A nanobody against a Pseudomonas saxonica DUF5629 protein

A phenylalanine sits on a strand of our target, its greasy ring next in line to a charged aspartate. What should a binder offer such a mixed surface? The target is a DUF5629 domain-containing protein from Pseudomonas saxonica, and the binder is a nanobody, numbered sequentially along its chain. Every structure here is computed, and every effect comes from a model's judgment of the interface, not from measurement.

The target: MSESNQTLRATLETSDMVVIDGLYAFDFSMDEKGLFIIAMEGRVEKRWNFTAAQIEAAVFNDQLQSWLLNGDAGEHRLVCSNAFTGNNNDEESEVADEA

The starting binder: QVQLVESGGGLVQPGGSLRLSCAASGFSFSNFPMNWYRQVPGQGLEWVTSISTKGKIFYADSVKGRFTVSRDNPKSTVSLQMNSLKPEDTGVYYCMAYDRAQRELFHWGQGTQVTVSS

Modelled complex:
Amino acid sequence: MSESNQTLRATLETSDMVVIDGLYAFDFSMDEKGLFIIAMEGRVEKRWNFTAAQIEAAVFNDQLQSWLLNGDAGEHRLVCSNAFTGNNNDEESEVADEA
Amino acid sequence: QVQLVESGGGLVQPGGSLRLSCAASGFSFSNFPMNWYRQVPGQGLEWVTSISTKGKIFYADSVKGRFTVSRDNPKSTVSLQMNSLKPEDTGVYYCMAYDRAQRELFHWGQGTQVTVSS
């Protein structure tokens, strides 16, 4: 009935890719305890864990089009991406002539 | 005895194409999302694309529209068709599998070199 994508938790539940601090995660997972993210920085595997409280405190920054998430080691920027499941073009030309 | 073996790399001119393949064995391939990464000189390891167990696909912005990933679960292979190649695509391309259930890196392949140069 009511689905919301306005919280980080809701956004992550429908996301297939996360970029943290400019690093593309090769995995992330979330449960009631928190959020786990893993990415490569250079040749070093990096791991992040955020508590449920930290996830709930995250705020979306409209100018940066990303979530700001405070962890134990400071602030992080998350970009969440959804799977591509529809039109391949922004300009599907459902009548490009109209535009 | 888990193995991921990449192939298909080589030297190609700008604007050219290459098709990479990754053959997997020793695990239940259909249960793992598969990933392509590349080691770019001077920029470190960079995510290129991922394909989920159900075939959902994601591309880095730098390759979107030029690269196409696919998987063949019966053959335990993942492929990367690379078109309109640019010098900045030069690097070692790695296939990677990750065990989400155990939150552990499962396996990297050994990599295949792609060099885009005139």

That pair is the target's Phe26 and Asp27. The binder's CDR3 loop covers them and the neighboring strands, CDR2 reaches the target's Asp16 and Ala83, and framework residues meet its Tyr24, Met40 and Gly42. We compare each mutant with the working design, the best so far, beginning with this one.

Would you expect R100K+R103E to help the binder engage the target? No, it is predicted to hinder engagement. In CDR3, Arg100 forms a salt bridge with the target's Asp27, while Arg103 hydrogen-bonds to the target's Ser29, lies against Phe36 and makes a backbone hydrogen bond to Arg47. The mutant cannot be placed with confidence. Lysine keeps the positive charge and glutamate reverses it, so the second change looks harsher, but we cannot separate them.

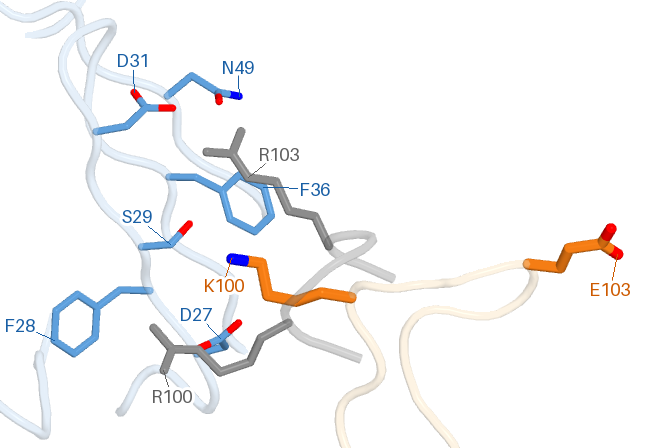
R100K+R103E near the target's Asp27, Ser29 and Phe36, with old side chains gray, new ones orange and target residues blue. The close-ups each come from a single predicted structure, whose polar contacts are dashed; the text goes by what most predictions agree on, which may be fewer bonds.

Imagine a version that differs only by Y98L+L105V, both in CDR3. How would its affinity compare? It is predicted to be roughly unchanged. The binder's Tyr98 spans the target's Phe26, Asp27 and Ile38, and leucine keeps Phe26 and Asp27. As the pose shifts, position 105 trades the target's Glu45 for Phe26. Smaller nonpolar side chains apparently still cover this patch, but with no gain we keep the working design.

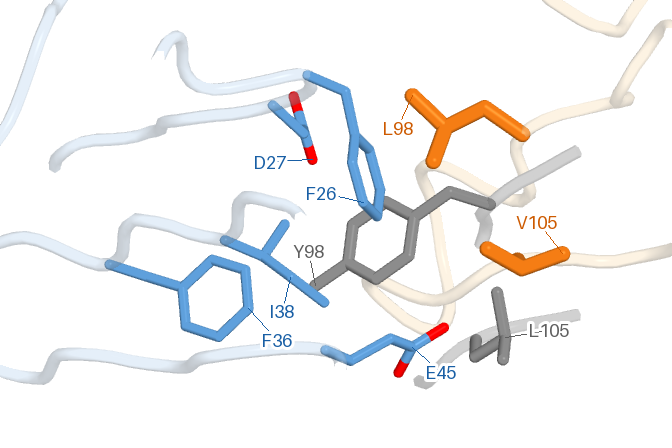
Y98L+L105V beside the target's Phe26, Asp27, Ile38 and Glu45.

Any binding penalty from I57L+F58N, in CDR2? None; the prediction is a large bonus. Ile57 only grazes the target's Phe84, whereas Leu57 rests against it, and their backbones hydrogen-bond. Phe58 meets the target's Asp16 and Ala83, while the smaller Asn58 meets Met17 and Ala83. The binder shifts, and its Tyr94 gains a hydrogen bond to the target's Arg43. Perhaps the pair lets CDR2 settle closer to the Phe84 loop, though neither change can claim the credit alone. This becomes the working design.

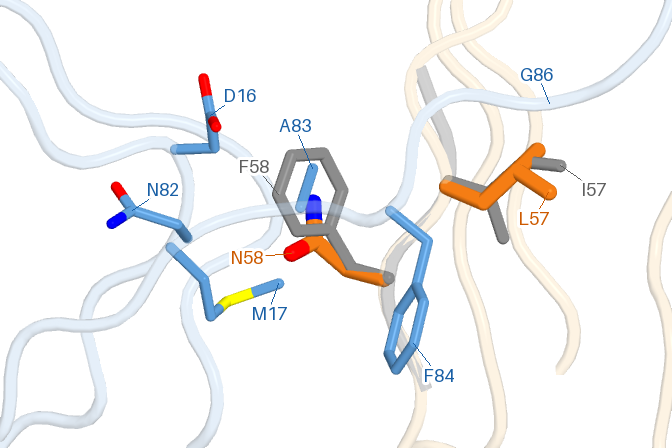
I57L+F58N beside the target's Asp16, Met17, Ala83 and Phe84.

Should R100Y help engagement? No, it is predicted to hinder it severely. Tyrosine cannot replace the salt bridge from the binder's Arg100 to the target's Asp27, and no reliable pose emerges. With just one change, we can reasonably infer that the arginine's charge or reach matters in this design.

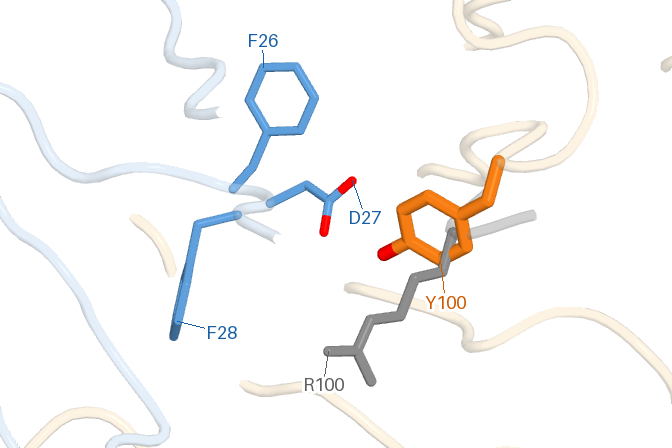
R100Y near the target's Phe26, Asp27 and Phe28.

Suppose the only difference is L105N. How does affinity compare? It is predicted to be lower. In the working design, Leu105 leans on the target's Met40 and makes a backbone hydrogen bond to Glu45. Asparagine holds no lasting contact. The binder's Phe106 moves onto the target's Phe26, Ile38 and Glu45, but its Tyr98 loses a hydrogen bond to Asp27. A polar amide is probably a poor partner for methionine.

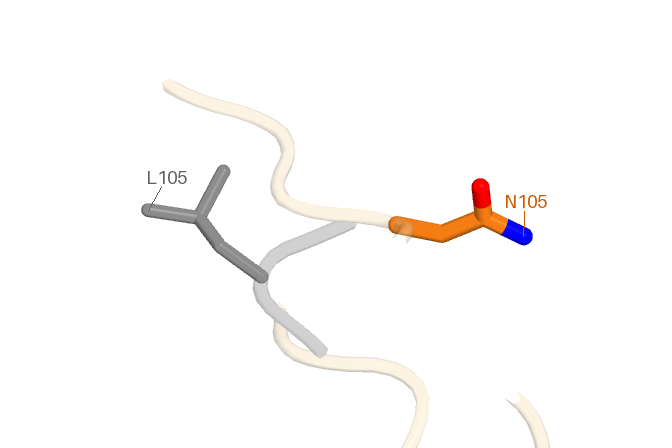
L105N, with no target residue close enough to be drawn.

Is there a penalty for G55K+Y98R? Yes, a large one is predicted. Gly55, in CDR2, just brushes the target's Asp90, while Tyr98 covers the target's Phe26, Asp27 and Ile38 and hydrogen-bonds to Asp27. Positive charges near aspartates sound attractive, yet the mutant's placement is uncertain. Losing the ring could be responsible, as could losing glycine's backbone freedom.

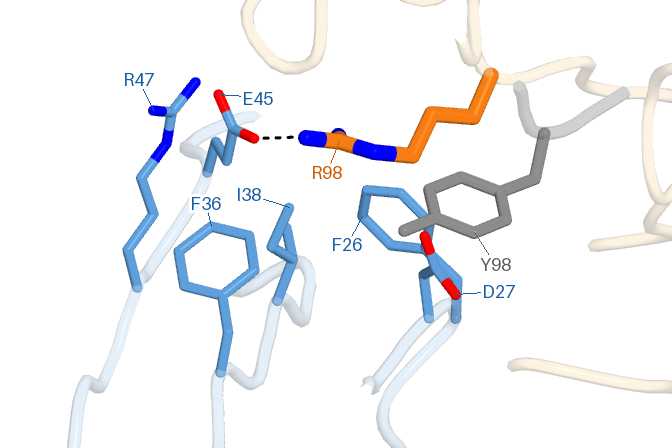
Y98R near the target's Phe26, Asp27 and Ile38.

Would you expect N58R+M96D to help? No, the model predicts much poorer engagement. The binder's Asn58 fits against the target's Met17 and Ala83, and its Met96, in CDR3, against Phe26. The mutant has no dependable pose. Both changes bring charge to nonpolar partners, and burying a charge is generally costly.

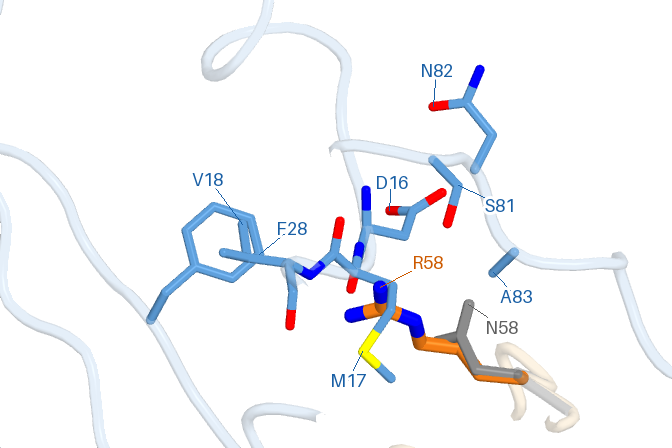
N58R near the target's Asp16, Met17 and Ala83.

Picture the working design with E104F+L105N. Where does its affinity fall? Far lower, by prediction. Glu104, in CDR3, only skims the target's Ile38, Glu45 and Arg47, while Leu105 has its contacts with Met40 and Glu45. No convincing complex results. L105N alone costs less, so the phenylalanine seems to add harm, at least in this company.

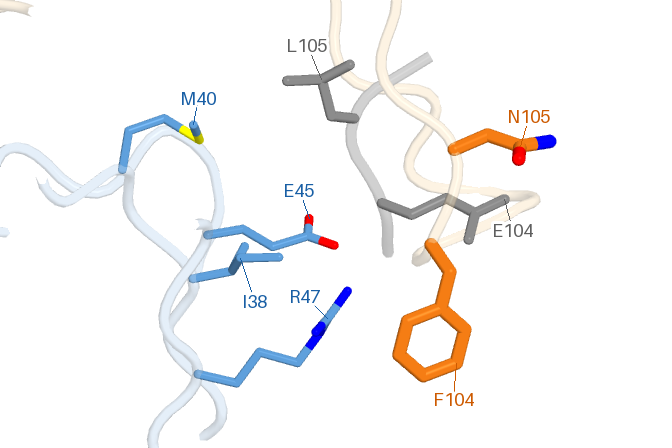
E104F+L105N near the target's Ile38, Met40, Glu45 and Arg47.

Does N31S+F106Y carry a penalty? No, it brings a predicted bonus. Neither position, one in CDR1 and one in CDR3, holds a steady target contact before or after. The pose moves: the binder's Gln39 replaces Tyr94 in bonding to the target's Arg43, its Asp61 gains a backbone hydrogen bond to the target's Tyr24, and its Leu105 loses the bond to Glu45. These exchanges do not clearly explain the gain. We carry both changes forward.

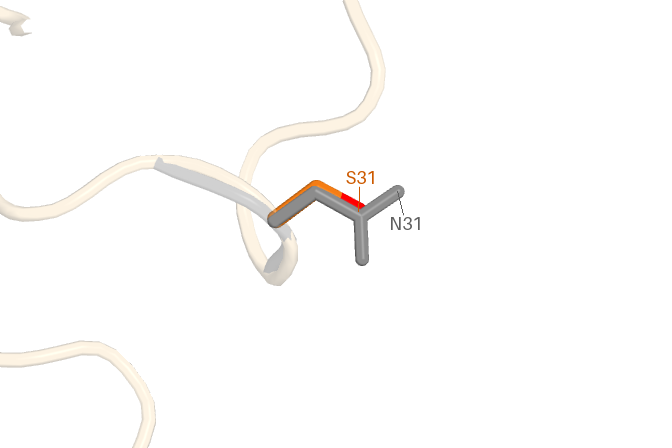
N31S, with no target residue close enough to be drawn.

Will L57I+E104T help the binder engage? No, it should hinder engagement greatly, the model says. Ile57 keeps the backbone bond to the target's Phe84 but loses leucine's snug contact with it. Thr104 skims the same residues as glutamate, and the binder's Asp61 lets go of the target's Tyr24. Isoleucine branches nearer the backbone and may fit Phe84 less well, although the change at 104 could matter as much.

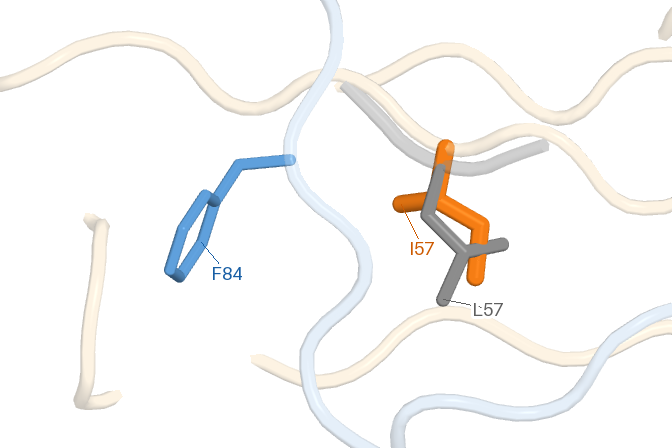
L57I beside the target's Phe84.

Imagine L105S alone. How would affinity compare? The prediction is lower affinity. Serine gives up leucine's contact with the target's Met40. The binder's Tyr106 finds the target's Glu45, but the bonds from its Gln39 and Arg103 to the target's Arg43 and Arg47 disappear. With asparagine and serine both falling short, and valine tolerated in an earlier pair, position 105 appears to prefer a nonpolar side chain.

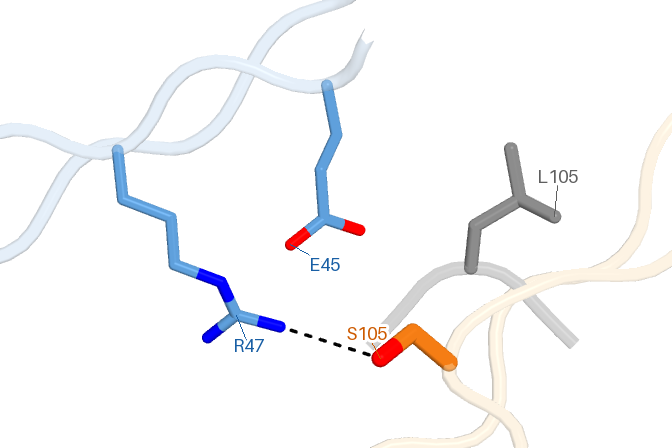
L105S near the target's Glu45 and Arg47.

Any penalty from E104G? Yes, a large predicted penalty. Glutamate's light touch on the target's Ile38, Glu45 and Arg47 shrinks to Glu45 alone. The binder's Tyr106 gains a hydrogen bond to Glu45, but its Tyr98 leaves the target's Ile38 and its Gln39 leaves Arg43. Such faint direct contacts hardly explain the cost; perhaps Glu104 helps hold CDR3 in shape.

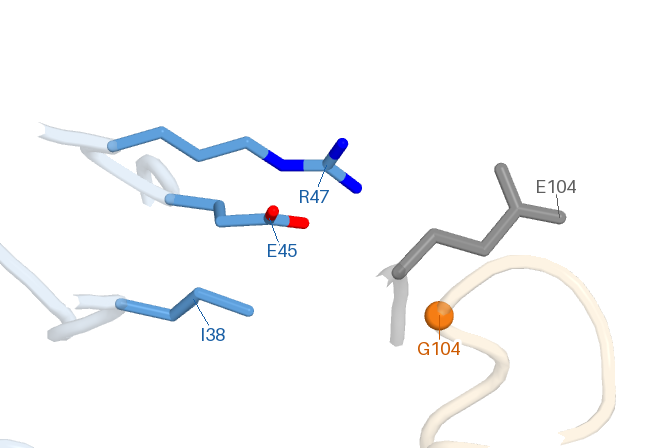
E104G near the target's Ile38, Glu45 and Arg47.

Would you expect Y59H to help? No, it is predicted to hinder engagement. Tyr59, in CDR2, lightly touches the target's Tyr24 and Phe84, and histidine keeps neither contact. The binder's Asp61 also loses its backbone bond to Tyr24. The larger ring may help seat this stretch between the two target aromatics.

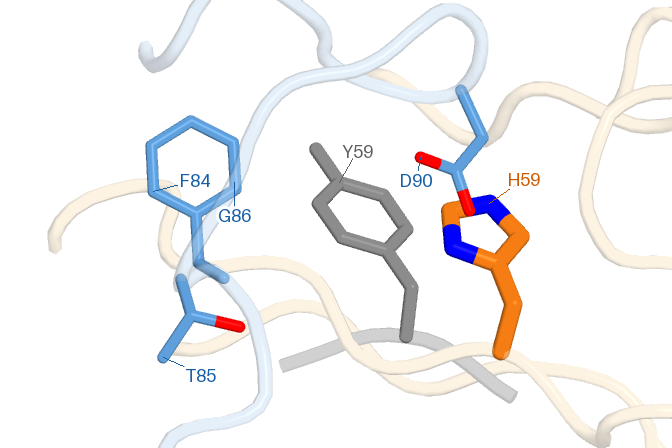
Y59H near the target's Phe84, Thr85 and Gly86.

Take a version with L57D+E104D. How does its affinity compare? It is computed to be far lower, and the pose is left in doubt. One aspartate puts a charge where the binder's Leu57 meets the target's Phe84. The other keeps the charge of Glu104 but shortens its reach toward the target's Ile38, Glu45 and Arg47. Either could be responsible.

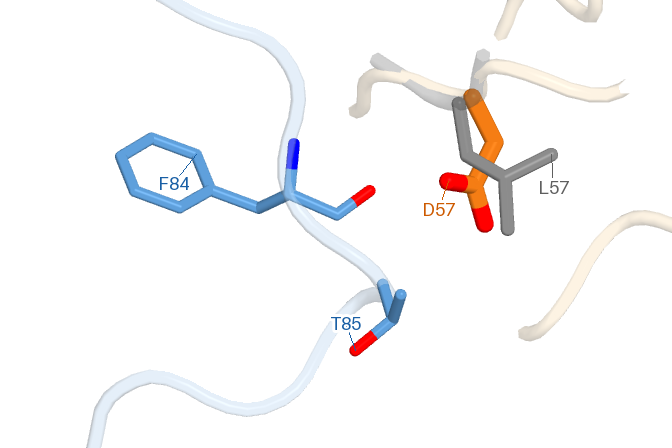
L57D near the target's Phe84 and Thr85.

Is there a binding penalty for K54E? None; a bonus is predicted. Lys54, in CDR2, has no lasting target contact, and glutamate merely grazes the target's Asn88. Around it, however, the pose adjusts. The binder's Gly55 forms a backbone-to-backbone hydrogen bond with the target's Gly86, its Leu57 also reaches Gly86, and its Asn73 meets the target's Asp90. The benefit seems indirect, coming from a closer fit along this target loop. The mutant becomes our working design.

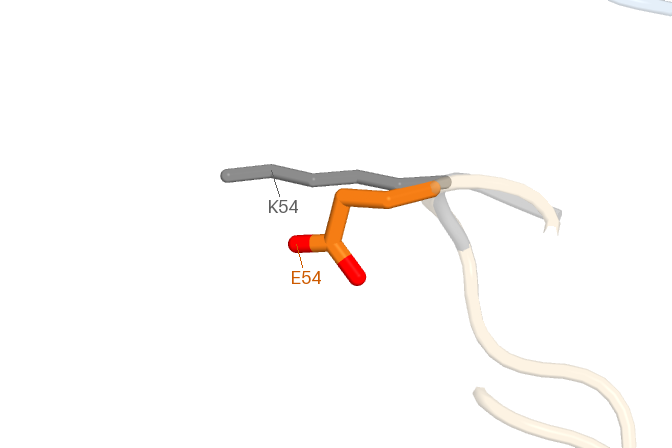
K54E, with no target residue close enough to be drawn.

Should G55H+Y98M help engagement? No, the prediction is a severe setback. His55 loses glycine's backbone bond to the target's Gly86 and only brushes Glu91. Met98 still meets the target's Phe26 and Asp27, but loses Ile38 and the hydrogen bond. The binder's Ser50 and Tyr106 gain contacts, while its Leu57 slips from the target's Phe84 and Gly86, and its Ala60 from Tyr24. A side chain at 55 may crowd the loop, though methionine could share the blame.

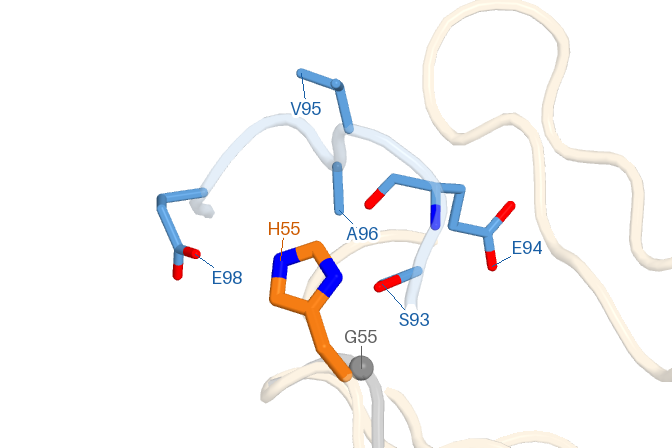
G55H near the target's Ser93, Glu94 and Val95.

Imagine Y98N+R103K instead. How would affinity compare? It is predicted to be far lower, with no trustworthy pose. Asparagine is probably too short and polar to replace tyrosine across the target's Phe26, Asp27 and Ile38. Lysine retains the charge of the binder's Arg103 but lacks its flat, hydrogen-bonding tip, which may suit the target's Ser29 and Phe36. The two effects remain entangled.

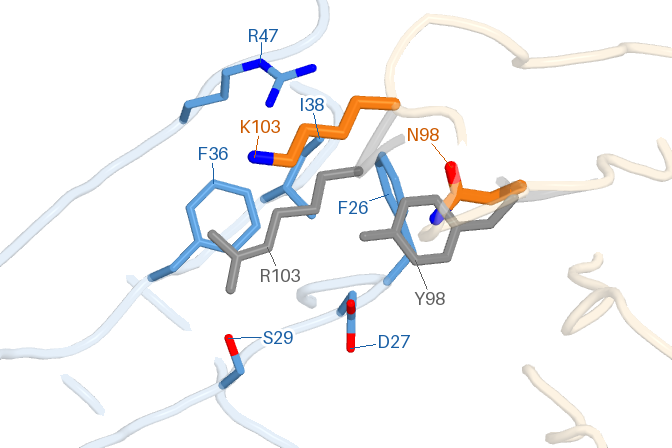
Y98N+R103K near the target's Phe26, Asp27, Ser29 and Phe36.

Any penalty from N35V+Y98R? Yes, the computed penalty is large. The binder's Asn35 just reaches the target's Phe26, and Tyr98 supplies the broad contact beside it. The model cannot settle on a pose. Both mutants containing Arg98 fare this way, which suggests that a charge suits the Phe26 patch poorly, although neither isolates it.

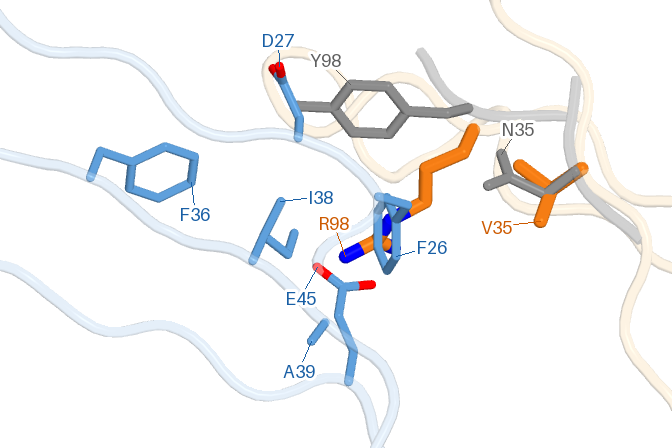
N35V+Y98R near the target's Phe26, Asp27 and Ile38.

Would you expect K56Y to help? No, it is predicted to hinder engagement greatly. Lys56, in CDR2, lies against the target's Asp16 and Ala83 and forms a salt bridge with Asp16. Tyrosine meets the target's Thr85 instead. The binder's Ala60 and Asp61 lose the target's Tyr24, and its Leu105 loses Met40. The salt bridge probably helps position the whole binder.

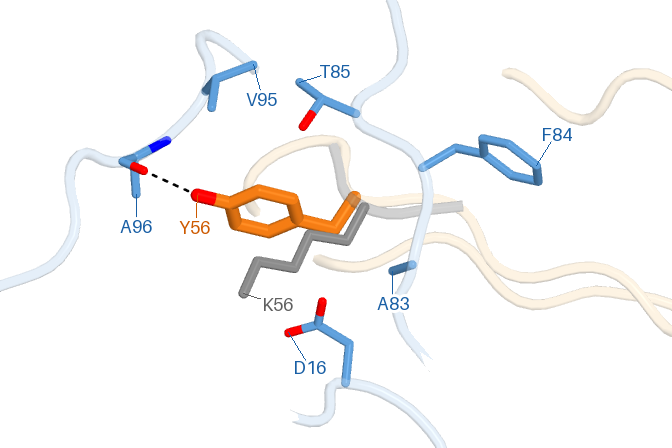
K56Y near the target's Asp16, Ala83 and Thr85.

The best design therefore carries N31S+K54E+I57L+F58N+F106Y. Its modelled interface is confident, and it is predicted to bind far better than the starting binder.

Its sequence: QVQLVESGGGLVQPGGSLRLSCAASGFSFSSFPMNWYRQVPGQGLEWVTSISTEGKLNYADSVKGRFTVSRDNPKSTVSLQMNSLKPEDTGVYYCMAYDRAQRELYHWGQGTQVTVSS

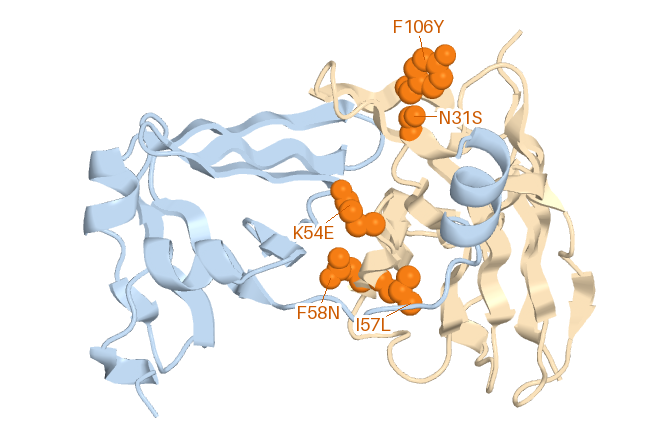
The final complex, with the target pale blue, the binder pale orange and the side chains that differ from the start as orange spheres.

So what does this target want? In CDR2, the predictions favor Lys56 for the target's Asp16, and a close fit along the Ala83 to Gly86 loop: glycine at 55 and leucine at 57 making backbone bonds, a compact asparagine at 58 and tyrosine at 59. Glu54 seems to help that fit indirectly. In CDR3, they favor uncharged, greasy cover for the target's Phe26 from Met96 and Tyr98, Arg103 for the target's Ser29 and Phe36, and a nonpolar residue at 105 for Met40. The binder's framework completes the interface at the target's Tyr24, Met40 and Arg43.

The predictions also favor keeping the binder's Arg100, although its salt bridge is not among the final contacts, and Glu104, despite its faint ones. They argue against polar residues at 105 and against trading the charged residues at 56 or 100 for tyrosine. More tentatively, since the evidence comes from paired changes, they argue against bulk at 55 and charges against the target's nonpolar patches.